Side-chain replacements in a minibinder against an archaeal methyltransferase

The target was the putative ribosomal RNA large subunit methyltransferase H from Archaea.

Target sequence: MPSPARVTVGRVIVHLDGNPKDSDISSIIRRYGERVRSRGISIEISGPKRGNKNYESELSRLPGRLVLLDSTGSSISSERFAEWLNSANLDNNPTNLAVGPPDGFSDEFKESADQLISLSDLTLTHEMAAALLMEQLYRASEIIRGSSYHRN

Starting minibinder: DDDDDDDDDFFDEDLDEDDRDLMQLLYLIISRNNGRDDAGITAAELRSILKRVRAASRSGNSDTGFSEFLAAMREVLAERQ

All structures and effects on binding described here were computed, and none was measured.

The first candidate changed binder threonine 64 to serine, and predicted affinity stayed about level. Thr64, in a loop, had made a backbone hydrogen bond to target Ser78, whereas serine held no lasting contact. That bond seemed dispensable, and the starting design remained the baseline.

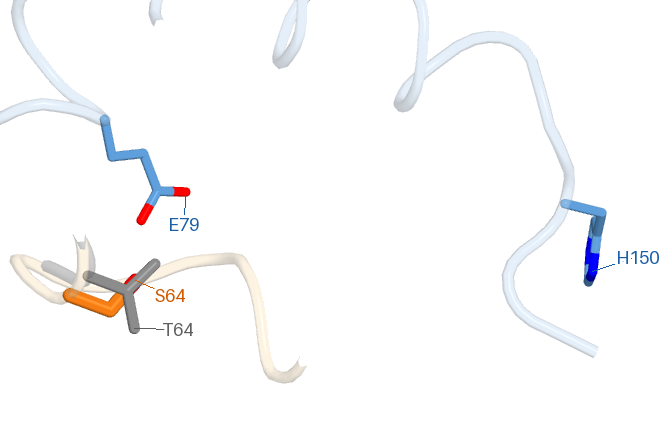
Threonine 64 to serine near target Glu79 and His150, with the old side chain in gray, the new one in orange and target residues in blue. Dashes in these pictures mark polar contacts in a single prediction; the description keeps to bonds found in a majority of the models.

Changing leucine 26 to tyrosine, in the binder's first helix, increased predicted affinity. The leucine had no persistent contact with the target, and the tyrosine only grazed target Arg139. An aromatic ring can interact favorably with arginine, but so faint a contact did not fully explain the gain. Tyr26 joined the baseline.

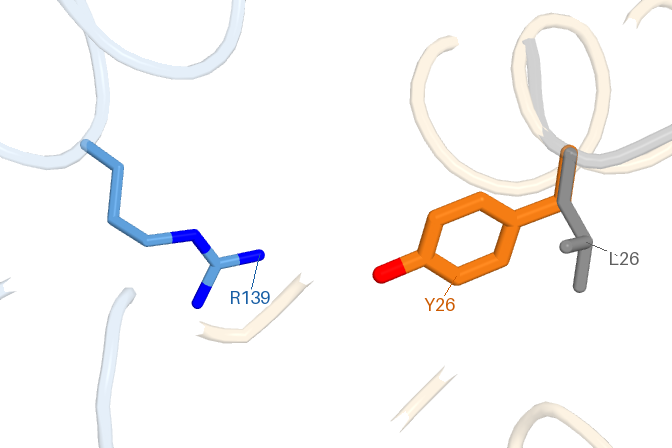
Leucine 26 to tyrosine, with target Arg139.

With asparagine 33 changed to leucine in the same helix, computed binding went up. The asparagine had only brushed target Leu122, Thr123 and Leu124, while the leucine packed against Leu122. Binder Arg58 also came to rest on target Arg151. A nonpolar side chain probably suited this leucine-rich loop better than an amide, and Leu33 was carried forward.

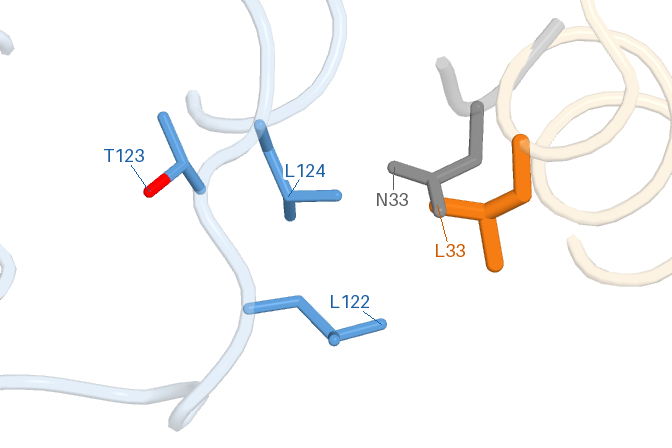
Asparagine 33 to leucine, with target Leu122, Thr123 and Leu124.

Arginine 54 to lysine, in the binder's second helix, ranked about the same and was not kept. The arginine had hydrogen-bonded to the backbone of target Tyr149 and Asn152 and lain against Asn152, but it also sat near the like charge of target Arg139. Lysine made no stable contact, so relief from repulsion may have offset the lost bonds.

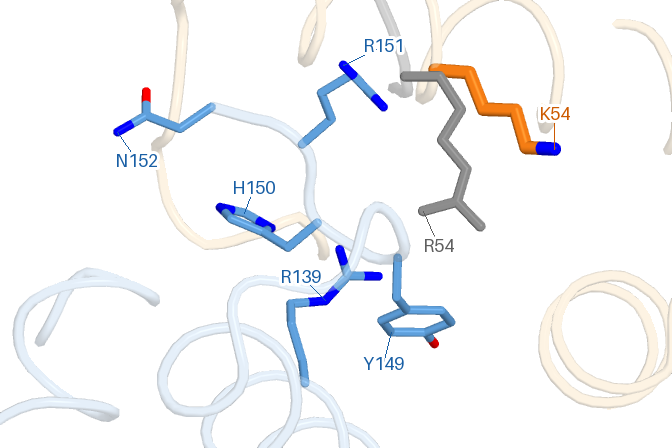
Arginine 54 to lysine, with target Arg139, Tyr149 and Asn152.

The next candidate changed arginine 32 to glycine in the first helix, with little effect on computed binding. The replacement removed a salt bridge to target Asp22 and packing against target Met128, while binder Asp21 gained contact with target Tyr32. Salt bridges exposed to water often contribute little, which may have applied here. The baseline kept its arginine.

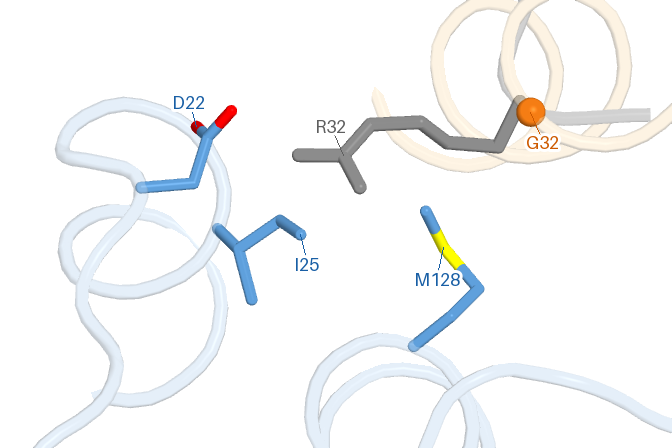
Arginine 32 to glycine, with target Asp22 and Met128.

In the binder's third helix, leucine 70 to phenylalanine left predicted affinity essentially unchanged. Both side chains packed against target Leu122, suggesting that either large hydrophobic group could cover it. Leu70 stayed.

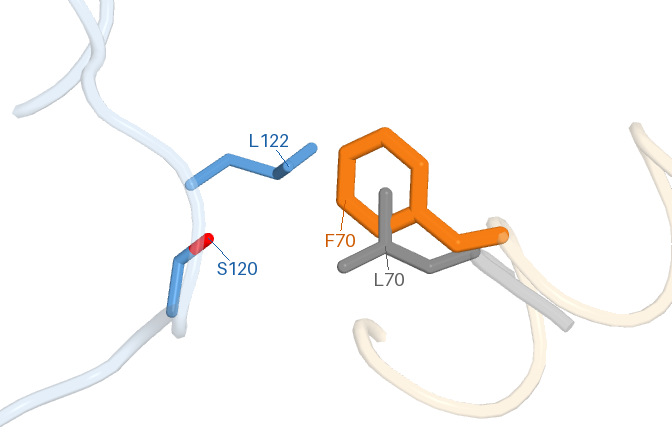
Leucine 70 to phenylalanine, with target Ser120 and Leu122.

Serine 57 to threonine, in the second helix, was expected neither to help nor to hurt. The serine's hydrogen bond to the backbone of target His150 gave way to a glancing contact with target Arg139. The bond apparently mattered little, and the baseline stood.

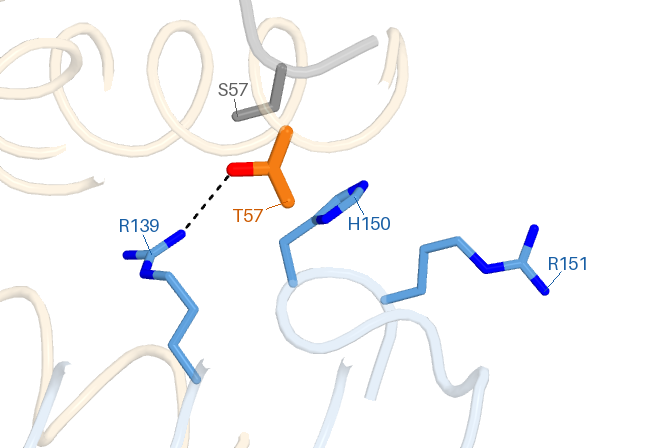
Serine 57 to threonine, with target Arg139 and His150.

When aspartate 18 was changed to asparagine in the first helix, predicted affinity decreased. The aspartate had formed a salt bridge with target Arg35, hydrogen-bonded to target Tyr138, and packed against that ring and Tyr149. Asparagine kept the tyrosine contacts but, being neutral, offered Arg35 only a hydrogen bond and packing. Elsewhere, binder Asp21 gained contact with target Tyr32, and binder Leu28 left target Ile28. The missing charge pair was the likeliest cause, and Asp18 was retained.

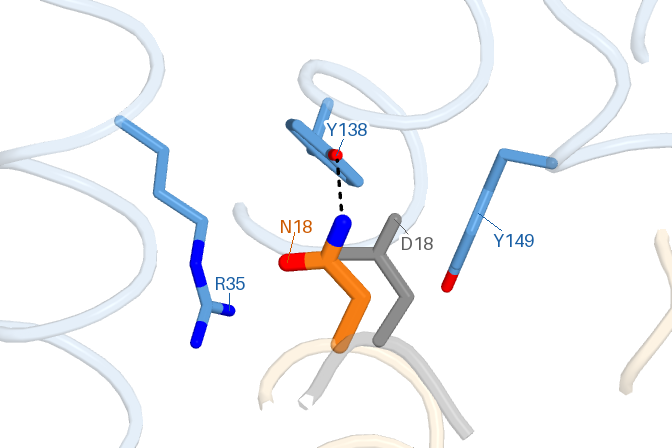
Aspartate 18 to asparagine, with target Arg35, Tyr138 and Tyr149.

Leucine 25 to methionine, also in the first helix, ranked worse and was set aside. The leucine had nestled against target Ile28, Ala131 and Glu135. Methionine kept these partners and reached target Leu132 too. Binder Leu33 and Asp63 gained contacts, while binder Arg54 and Arg58 lost packing near the target's C-terminus. The contacts alone did not explain the decline, though a flexible methionine may cost more to hold in place.

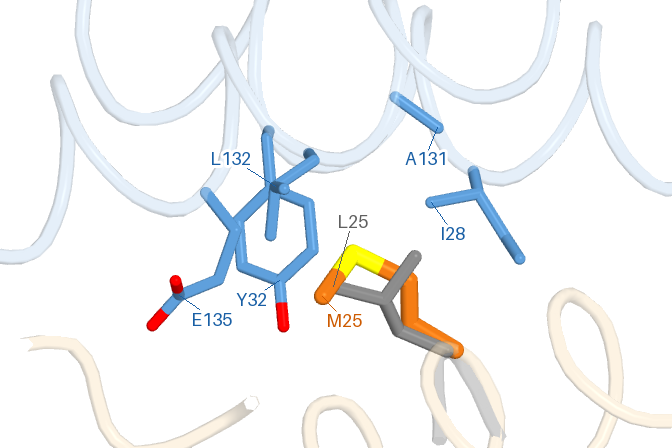
Leucine 25 to methionine, with target Ile28, Ala131, Leu132 and Glu135.

At the same position, leucine 25 to isoleucine sent computed binding sharply down. The model could not place this binder reliably, so no new contacts could be read. Isoleucine matches leucine in size but branches next to the backbone, which suggested that shape mattered here. The baseline was unchanged.

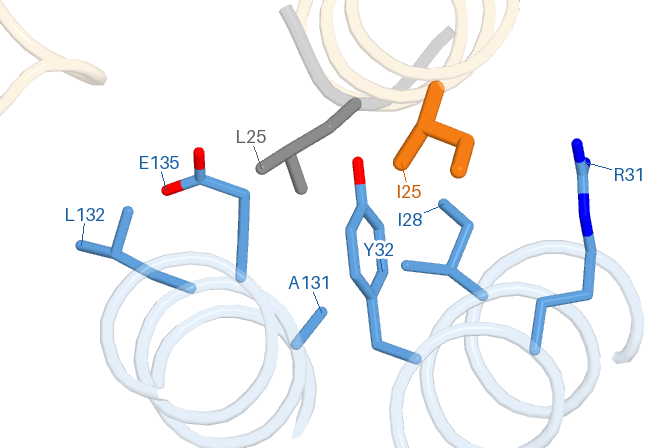
Leucine 25 to isoleucine, with target Ile28, Ala131 and Glu135.

Leucine 25 to threonine ranked far worse than the baseline and was dropped. The shorter, more polar side chain still met target Ile28 but no longer reached Ala131 or Glu135. Binder Leu33 picked up target Met128, and binder Arg54 lost its packing on target Asn152. Taken together, the replacements at position 25 suggested a site fitted to leucine, which tolerated an unbranched chain better than one branched at the beta carbon.

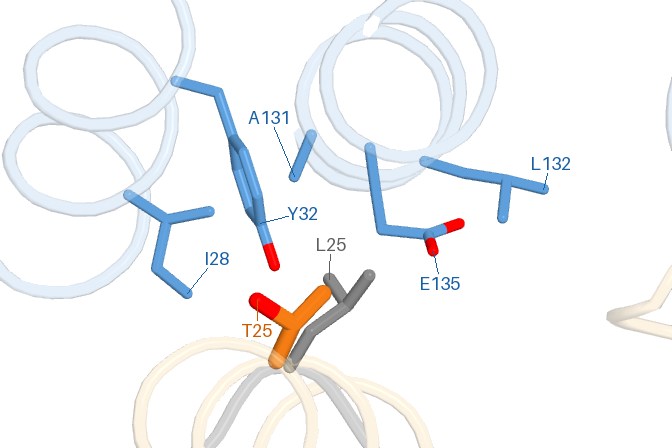
Leucine 25 to threonine, with target Ile28, Ala131 and Glu135.

Another candidate changed aspartate 18 to tyrosine, and predicted affinity decreased greatly. The ring lay against target Arg35, Tyr138 and Tyr149, but both the salt bridge and the hydrogen bond were gone. Aromatic packing apparently could not substitute for those polar interactions, so the aspartate stayed.

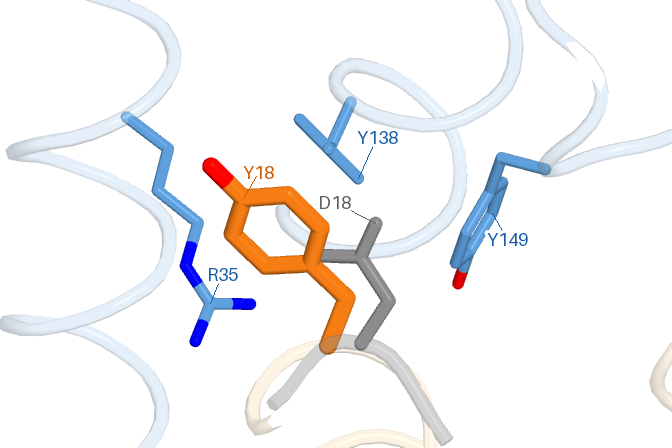
Aspartate 18 to tyrosine, with target Arg35, Tyr138 and Tyr149.

Leucine 22 to threonine, in the first helix, was expected to hurt binding badly and was not adopted. Threonine preserved the backbone hydrogen bond to target Tyr32 and the packing against target Glu135, and added a side-chain hydrogen bond to Tyr32. Binder Tyr26 and Asp63 also gained hydrogen bonds, but binder Leu28, Arg54 and Arg58 lost packing. The new polar contacts may have been poor compensation for leucine's nonpolar bulk.

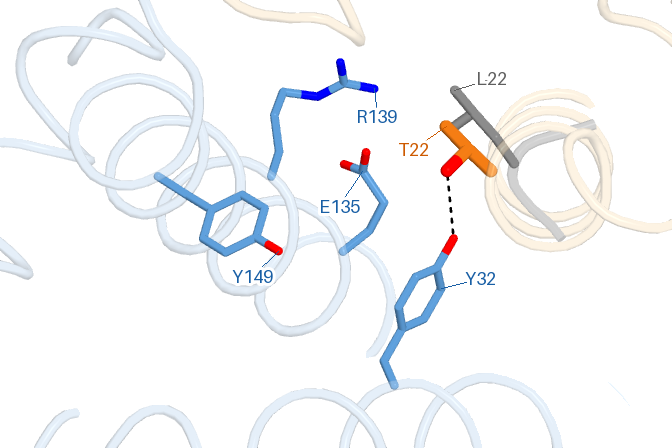
Leucine 22 to threonine, with target Tyr32 and Glu135.

Further along that helix, leucine 28 to valine made no appreciable difference to computed binding. Valine still touched target Asp24 and Ile28 but fell short of Ile25. This position seemed tolerant of a smaller hydrophobic residue, and the baseline kept leucine.

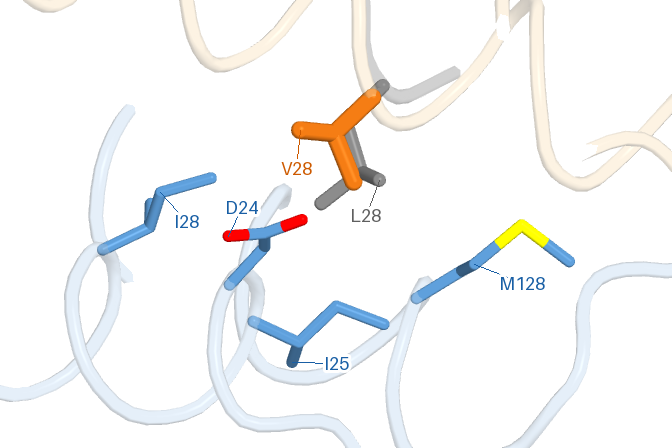
Leucine 28 to valine, with target Asp24, Ile25 and Ile28.

Changing phenylalanine 66 to arginine, in the third helix, increased predicted affinity. The phenylalanine had packed against target Ser120, Leu124 and Leu132. Arginine lay along target Leu119, Leu132 and Gln136, and hydrogen-bonded to Gln136 and to the backbone of target Ile76 and Leu119. Its long stem could plausibly preserve packing while its tip satisfied polar groups that a phenyl ring could not.

The binder also shifted on the target, which may have contributed. Binder Asp21, Tyr26 and Leu33 gained packing on target Tyr32, Leu132 and Leu124, respectively, while binder Asp18, Arg54 and Arg58 lost packing near the target's C-terminus. This candidate became the baseline.

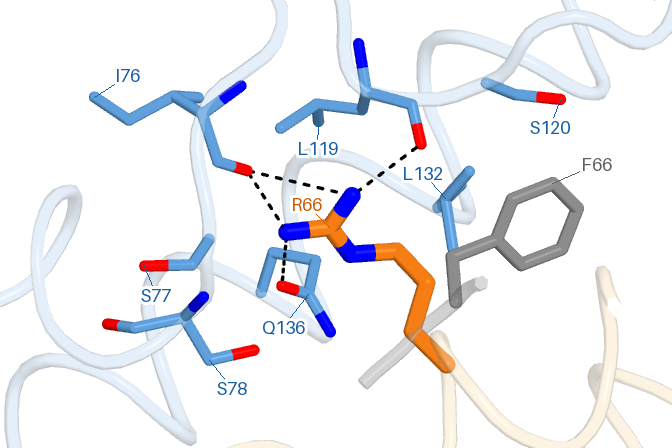
Phenylalanine 66 to arginine, with target Ile76, Leu119, Leu132 and Gln136.

On that baseline, aspartate 18 to glutamate made computed binding go down steeply. The longer side chain hydrogen-bonded to target Tyr138 and packed against it and Tyr149, but it lost the salt bridge to target Arg35 and approached the like charge of target Glu142. Every replacement tried here had broken that bridge, suggesting that both the charge and the length of aspartate mattered. Asp18 remained.

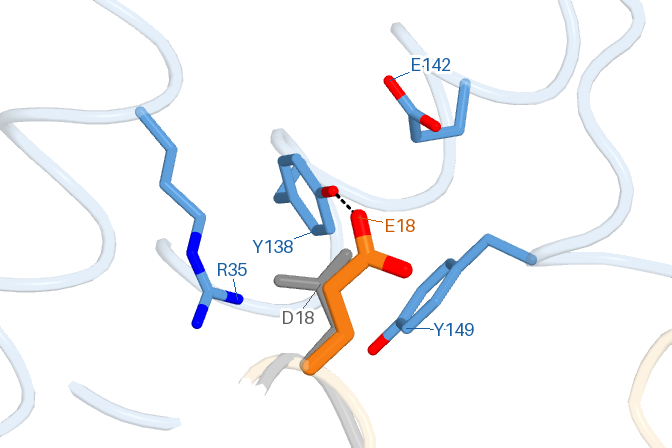
Aspartate 18 to glutamate, with target Arg35, Tyr138, Glu142 and Tyr149.

Leucine 70 to serine ranked much worse and was discarded. Leucine had covered target Ser120 and Leu122, whereas serine only skimmed target Asp121. Binder Tyr26 and Arg66 also lost contact with target Leu132, and binder Arg32 lost a salt bridge to target Asp24. Since phenylalanine had been tolerated earlier, the position probably needed hydrophobic bulk more than one exact shape.

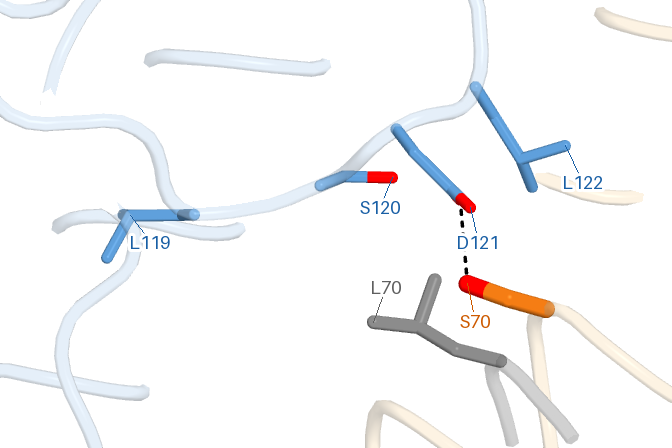
Leucine 70 to serine, with target Ser120, Asp121 and Leu122.

The best design overall combined leucine 26 to tyrosine, asparagine 33 to leucine and phenylalanine 66 to arginine. It ranked far better than the start, and its interface was predicted with confidence.

Final minibinder: DDDDDDDDDFFDEDLDEDDRDLMQLYYLIISRLNGRDDAGITAAELRSILKRVRAASRSGNSDTGRSEFLAAMREVLAERQ

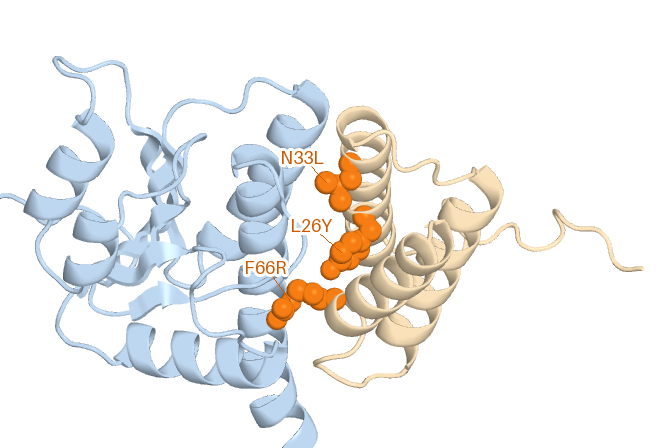
The final complex, with the target in pale blue, the binder in pale orange and side chains that differ from the start as orange spheres.

The predictions favored an interface carried by the binder's first and third helices. In the first, they preferred Asp18 paired with target Arg35, Leu22 against target Glu135, and Leu25 among target Ile28, Ala131, Leu132 and Glu135. They also favored Tyr26, which ended up on target Leu132, and Leu33, beside target Leu124 and Met128. In the third helix, they favored Arg66 hydrogen-bonding to target Gln136 and nearby backbone, and a large hydrophobic residue at position 70 over target Leu122. Binder positions 28, 32, 54, 57 and 64 tolerated the replacements tried. What the predictions disfavored was neutralizing or lengthening Asp18, reshaping Leu25, especially by beta branching, and putting a small polar side chain at position 22 or 70.